# Design review: a minibinder against ribosomal protein bL21

The target was large ribosomal subunit protein bL21.

Target sequence: MSYAIVQISGKQYKVSEGDKITVARLEAEEGETVKITDVLLASNGTDVKIGEPLVAGAEVSIRITEHNRAPKIRVAKFKSKSKYRKVNGHKQLQTLVEVIKIKA

Starting binder: SEEEEEIEEMARLLARKFPKEPDRVARLLRRQLRRAPGDPEIQELFREILEAFMREVERRARERRERQ

Here is the predicted structure of the unmutated complex.
């Protein structure tokens, strides 16, 4: 299985093809495909590339699914605890993306 | 766990690909560890990869000595 560790907007993420992950807010529009070239490490299970500091020629394609704010914690009947503390101005702006392809 | 298995496999691949450059690979992994200041999970991931890599390097060195 191919996976990579990438840097997006100063934060790092471990990604595999087909993953749906939440990252710091991106400016691209929903439905748009973005190519991430800040690849720190990549593996396909038989070969590995480590960045010096970036893996040359590598890229990860992601598709923007949704821009949102930090997800609310859904209170299920099995747990009736406080969801999250509401703090003015502390909600994180986020982008949900789907990892389409890892080229390394 | 599955993540632990991925880390061990990564370490084996790195040691196999760079058999004569263990210090260089360790240096690169430490540099990546320092690049993740705001993400402790990724810092820990790189740390675990580094530790597994060093164990694999020692394992391979021991096997070479035993073949003599």

All structures and binding outcomes described here were computed rather than measured.

## Mutant 1: M10→Q and L13→D

With M10→Q and L13→D in helix 1, the binder came out far behind the starting design in the prediction. M10 had rested against target Y3, L41, S43 and V48, whereas glutamine reached only Y3, with a hydrogen bond. L13 had covered target G45, T46 and V48; aspartate bonded to the V48 backbone but put its negative charge beside target D47. Lost hydrophobic packing and charge repulsion were both plausible costs.

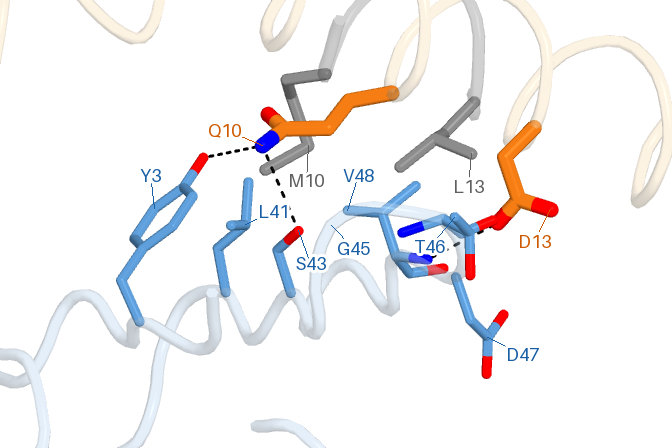
L13→D and M10→Q near target Y3, L41, D47 and V48, with old side chains gray, new ones orange and target residues blue. Each close-up shows one of several predicted models, with close polar atoms joined by dashes; the text goes by what most predictions agree on, which may be fewer bonds.

## Mutant 2: L29→A and A36→R

The pairing of L29→A and A36→R came out behind in the prediction. Shortening L29 in helix 2 removed most of its contact with target I50. In the loop, A36 had sat against target Q12, but arginine found no lasting partner, and the backbone hydrogen bonding to Q12 moved from binder R35 to P37 and D39. Either the thinner packing or the rearranged loop could have been responsible.

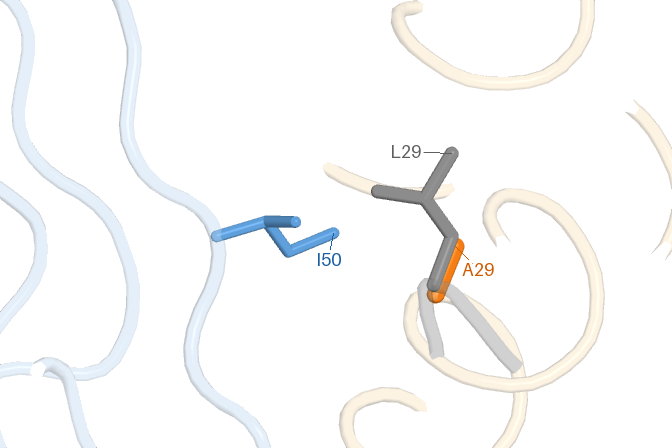
L29→A beside target I50.

## Mutant 3: L13→I and L28→Y

The prediction placed L13→I with L28→Y behind the starting design. Isoleucine kept target T46 and V48 and exchanged G45 for D47. Tyrosine kept target I50, traded E52 for G51 and hydrogen-bonded to the L40 backbone. Meanwhile binder M10, L29 and Q32 lost their packing against target S43, I50 and L40, respectively. The larger ring may have displaced its neighbors, though neither mutation was tested alone.

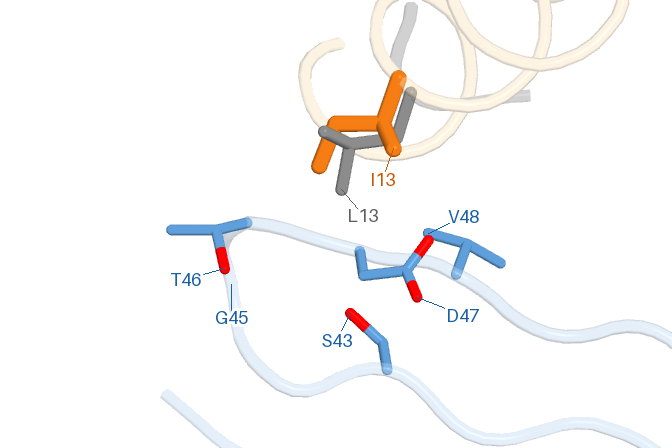
L13→I among target G45, T46, D47 and V48.

## Mutant 4: E6→S and Q32→L

Combining E6→S and Q32→L left the binder behind in the prediction. Serine gave up the salt bridge from E6 to target K14 and only grazed target Y3. The Q32 amide had bonded to the target backbone at L40, G51 and P53; leucine, unable to make such bonds, lay against L40 and I50. The added nonpolar contact apparently did not make up for the combined polar losses.

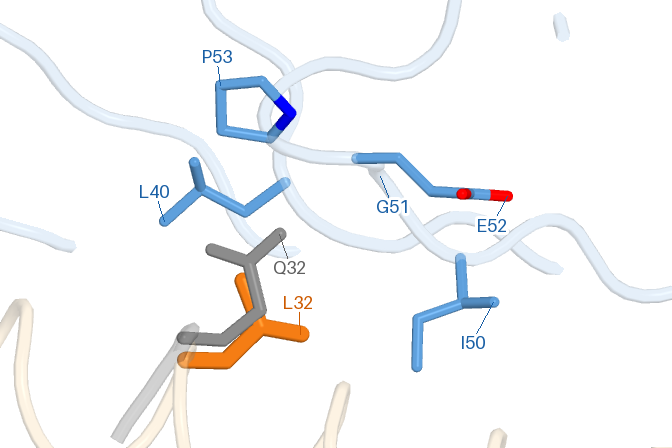
Q32→L with target L40, I50, G51 and P53.

## Mutant 5: R24→S and F46→L

The mutant carrying R24→S and F46→L came out far behind in the prediction. Short, neutral serine could not maintain the salt bridge from R24 to target E52. In helix 3, F46 had spanned target I5, L40 and L41, while leucine touched I5 alone. That hydrophobic patch may need the reach of an aromatic ring, although the broken charge pair could also have mattered.

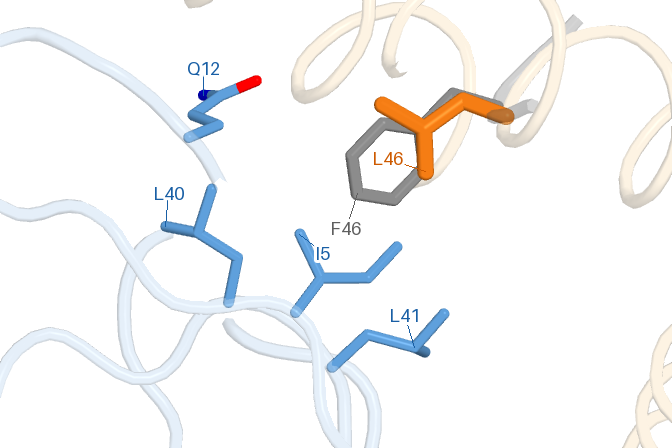
F46→L facing target I5, L40 and L41.

## Mutant 6: E6→D and Q32→D

Together, E6→D and Q32→D fell behind the starting design in the prediction. D6 preserved the salt bridge to target K14 and added contact with target Y3. D32 lost the glutamine's bonds to the target backbone and hardly reached L40. Binder F46 also let go of target L41, while binder F18 picked up target I50. The contacts suggested position 32 as the likelier problem, since aspartate is shorter and lacks the amide's hydrogen-bond donor.

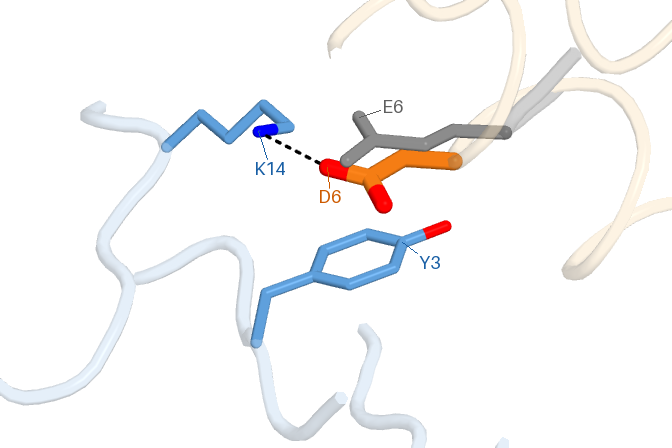
E6→D next to target Y3 and K14.

## Mutant 7: L13→H and Q32→V

L13→H with Q32→V came out about level in the prediction, and the starting design remained the running best. The binder shifted on the target. Position 13 left target G45, T46 and V48 to hydrogen-bond with Y3, and position 32 exchanged its backbone bonds for contact with target Q12. Binder M10 moved from target L41, S43 and V48 to I5 and K14. The tie probably reflected an alternative fit, so it said little about these residues in the original pose.

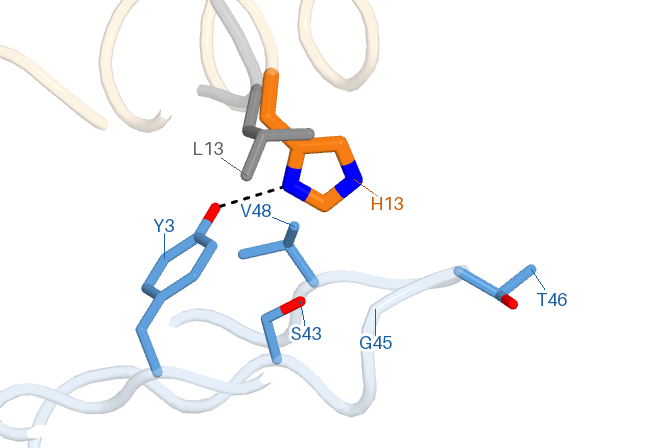
L13→H with target Y3, G45, T46 and V48, the old binder superimposed on the new pose.

## Mutant 8: E6→I and L13→I

With E6→I and L13→I, the binder came out ahead in the prediction and became the running best. I6 had no stable partner, but binder E3 and E41 took over the pairing with target K14, so E6 appeared replaceable. Branched I13 lay against target T46, D47 and V48, giving up G45. It had done the same in mutant 3, so its value seemed to depend on the accompanying mutation. Both isoleucines were carried forward.

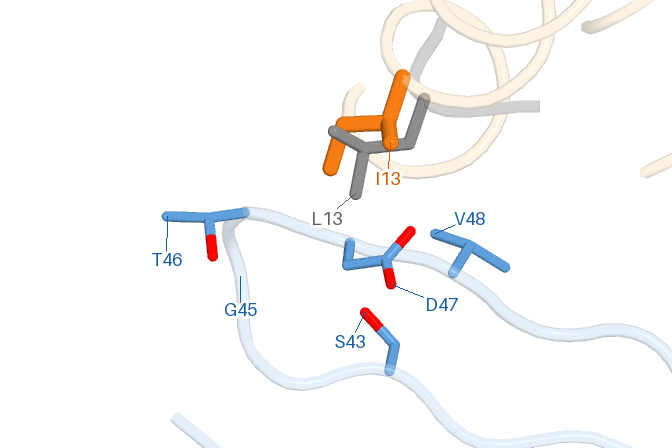
L13→I alongside target G45, T46, D47 and V48.

## Mutant 9: L28→I and E41→K

Adding L28→I and E41→K put the binder far behind the new running best in the prediction. Position 28 kept target E52 and added I50, a modest change. At position 41, lysine abolished the salt bridge to target K14 and formed nothing durable instead. A positive charge near that target lysine was a plausible penalty, but isoleucine's poorer fit to a helix could have contributed.

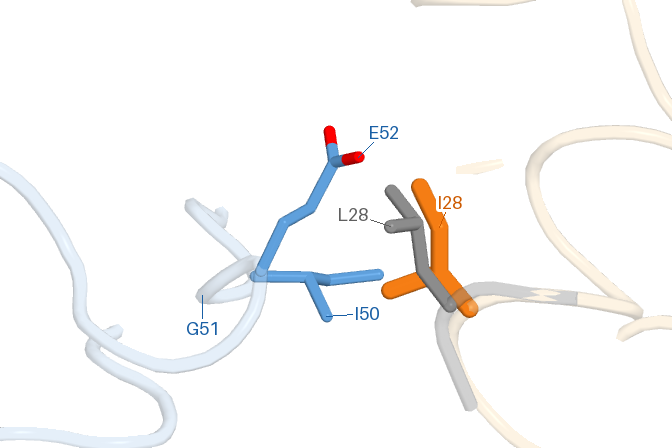
L28→I near target I50, G51 and E52.

## Mutant 10: L29→I and L45→W

In the prediction, L29→I plus L45→W came out behind the running best. I29 retained the contact with target I50. Tryptophan kept the leucine's partners, target I5 and K14, and extended to Y3 and L41, while binder M10 regained target L41. The interface looked fuller, so the contacts did not explain the outcome.

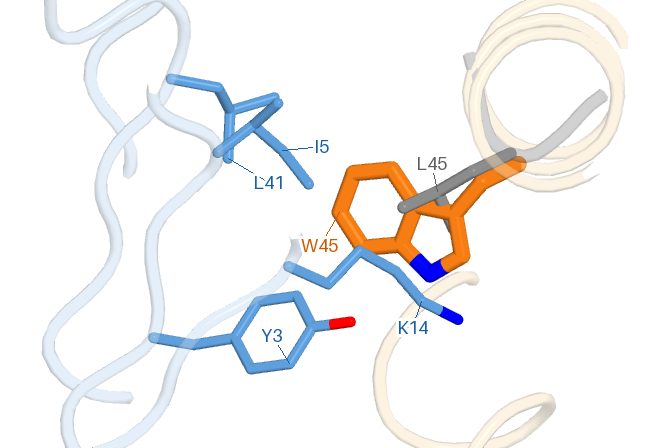
L45→W with target Y3, I5, K14 and L41.

## Mutant 11: E41→L and I42→A

The helix 3 mutations E41→L and I42→A landed far behind in the prediction. Leucine could not pair with target K14, and the salt bridge from binder E3 disappeared too. Alanine still touched target Q12 but no longer reached Y13 as I42 had. Stripping both charge pairing and packing from this one target strand likely accounted for the drop.

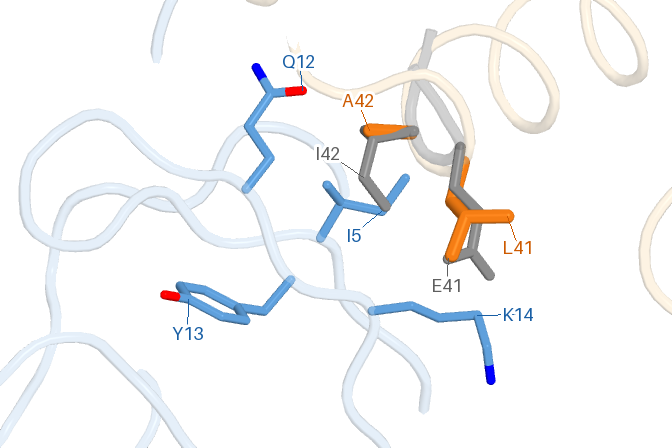
I42→A and E41→L beside target Q12, Y13 and K14.

## Mutant 12: E2→M and I42→F

E2→M combined with I42→F came out far behind the running best in the prediction. Position 2 had no persistent target contact before or after. Phenylalanine at 42 kept target Q12 but swapped Y13 for L40. Taken with the alanine mutant, this hinted that the site suits a medium-sized branched side chain, although each substitution had a companion mutation.

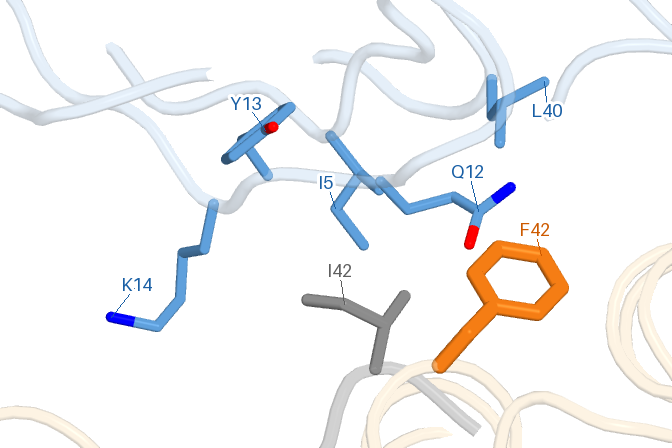
I42→F among target Q12, Y13, K14 and L40.

## Mutant 13: L14→E and F46→R

Introducing L14→E and F46→R sent the binder far behind in the prediction. It could not be placed reliably on the target, so its new contacts were unknown. In the running best, L14 had covered target V48 and I50, and F46 had covered target I5 and L41. Charged side chains would be costly to bury against these nonpolar surfaces, which may explain the result.

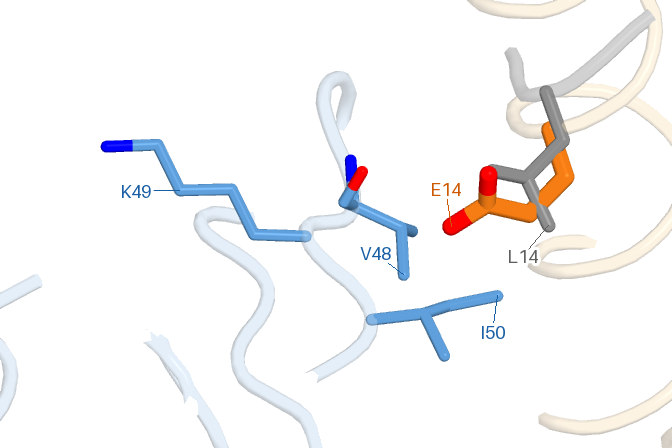
L14→E with target V48, K49 and I50.

## Mutant 14: E9→H and D39→W

The prediction put E9→H with D39→W behind the running best. E9 had only brushed target G45, whereas histidine pressed against it and bonded to its backbone. D39 had skimmed target K11 and Q12, and tryptophan settled against K11. These added contacts did not account for the setback; removing acidic residues from a binder facing target K11 and K14 was one possible cause.

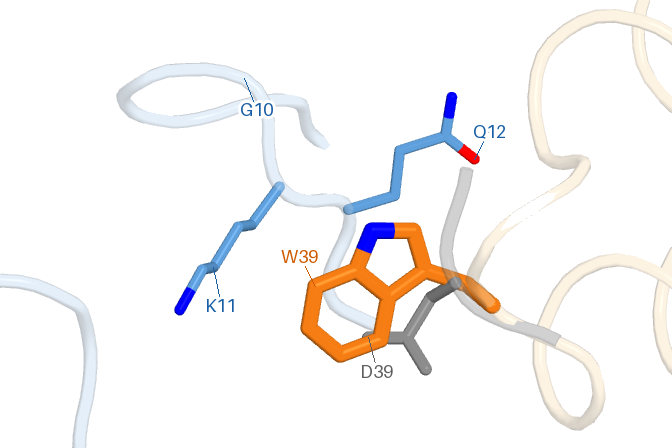
D39→W near target G10, K11 and Q12.

## Mutant 15: Q32→W and G38→L

Q32→W and G38→L finished about even with the running best in the prediction and were not kept. Tryptophan retained the glutamine's hydrogen bond to the target G51 backbone, lost the one to P53, and lay across L40, G51 and P53. Leucine reached target Q12, where glycine had made no stable contact, while binder I42 traded target Y13 for I5. Gains and losses seemed to cancel.

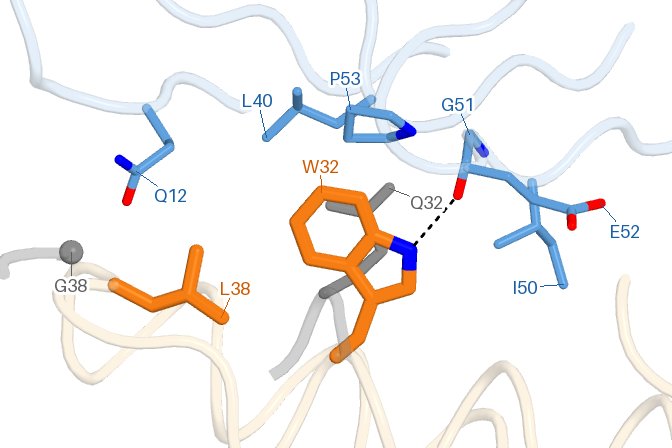
Q32→W and G38→L with target Q12, L40, G51 and P53.

## Mutant 16: F18→Y and I49→L

The mutant with F18→Y and I49→L came out ahead in the prediction, and both mutations joined the running best. Neither ring at loop position 18 held a target contact. I49 had scarcely reached target L41, but leucine packed against it. Binder M10 also regained L41, and binder I42 added target I5, although binder E41 lost its salt bridge to target K14. Better coverage of the hydrophobic patch was the likeliest explanation, though an indirect effect of Y18 remained possible.

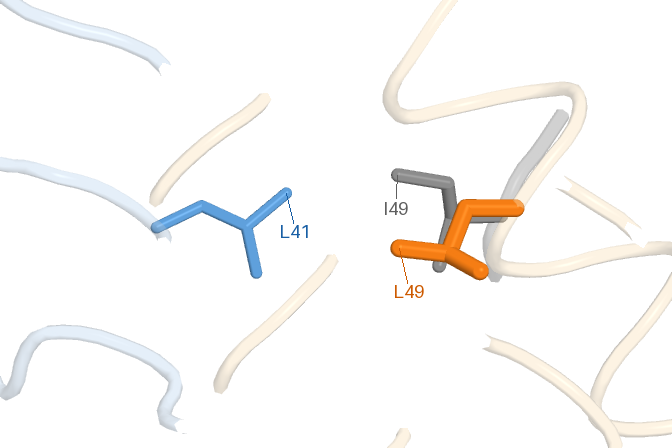
I49→L beside target L41.

## Mutant 17: L14→Y and K17→R

With L14→Y and K17→R, the design came out far behind the updated running best in the prediction. No dependable binding pose emerged. L14 had fitted against target V48 and I50, while K17 had paired with target D47 and bonded to the V48 backbone. Tyrosine may have been too bulky or polar for that site, and arginine, despite keeping the charge, may have altered the bonding geometry.

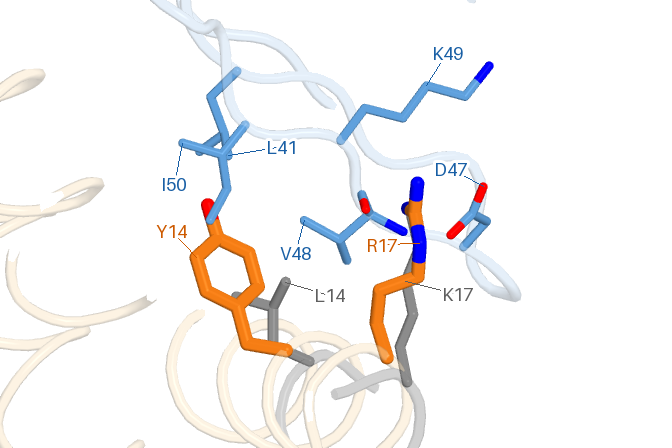
L14→Y and K17→R near target D47, V48 and I50, the mutant superimposed on the earlier design's pose.

## Mutant 18: E3→I and F46→I

E3→I together with F46→I ended far behind in the prediction. Position 3 exchanged its salt bridge to target K14 for contact with target Y3. Like the earlier leucine, isoleucine at 46 reached only target I5. Binder M10 and L49 also lost target L41, and binder L45 lost I5. This suggested that F46 supported the surrounding hydrophobic cluster, though its effect could not be separated from that of E3.

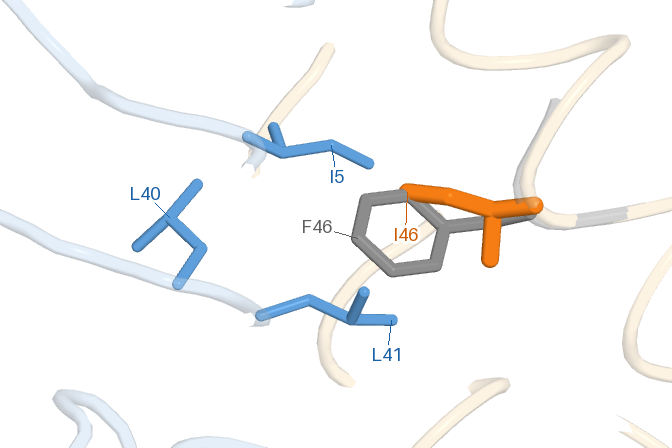
F46→I facing target I5, L40 and L41.

## The final design

The overall best was mutant 16, which carried E6→I, L13→I, F18→Y and I49→L. It came out ahead of the starting design in the prediction, with a confidently modelled interface.

Final binder: SEEEEIIEEMARILARKYPKEPDRVARLLRRQLRRAPGDPEIQELFRELLEAFMREVERRARERRERQ

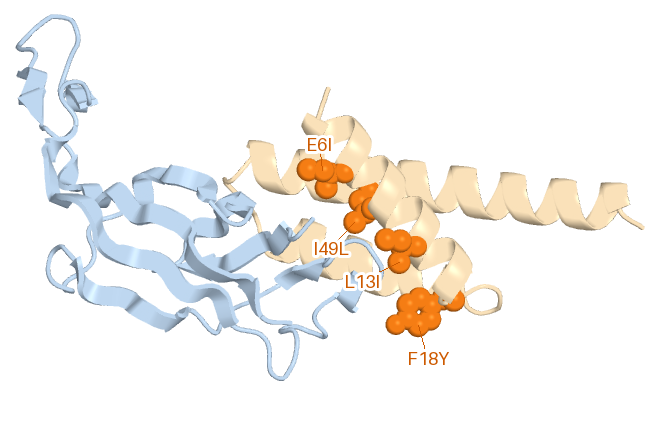
The final complex, with the target pale blue, the binder pale orange and the side chains that differ from the start as orange spheres.

## What this target wants from a binder

The predictions favored closely fitted hydrophobic side chains over two neighboring target surfaces. Binder M10, I42, L45, F46 and L49 covered the patch around target Y3, I5 and L41, with phenylalanine preferred at 46 and isoleucine at 42. Aliphatic residues at binder 13, 14, 28 and 29 covered target V48 and I50.

Around that core, the favored designs kept complementary charges: an acid, finally binder E3, for target K14, binder K17 for target D47, and binder R24 for target E52. Binder Q32 bonded to the target backbone at G51 and P53, although mutants with tryptophan there, or valine in a shifted pose, drew level.

The predictions disfavored designs with charges at binder 14 or 46, aspartate near target D47, lysine at binder 41, or smaller side chains at binder 29, 42 and 46. Extra bulk at binder 14, 28, 42 or 45 also accompanied setbacks, even where it added contacts. Because the mutations came in pairs, each single-position preference remained an inference.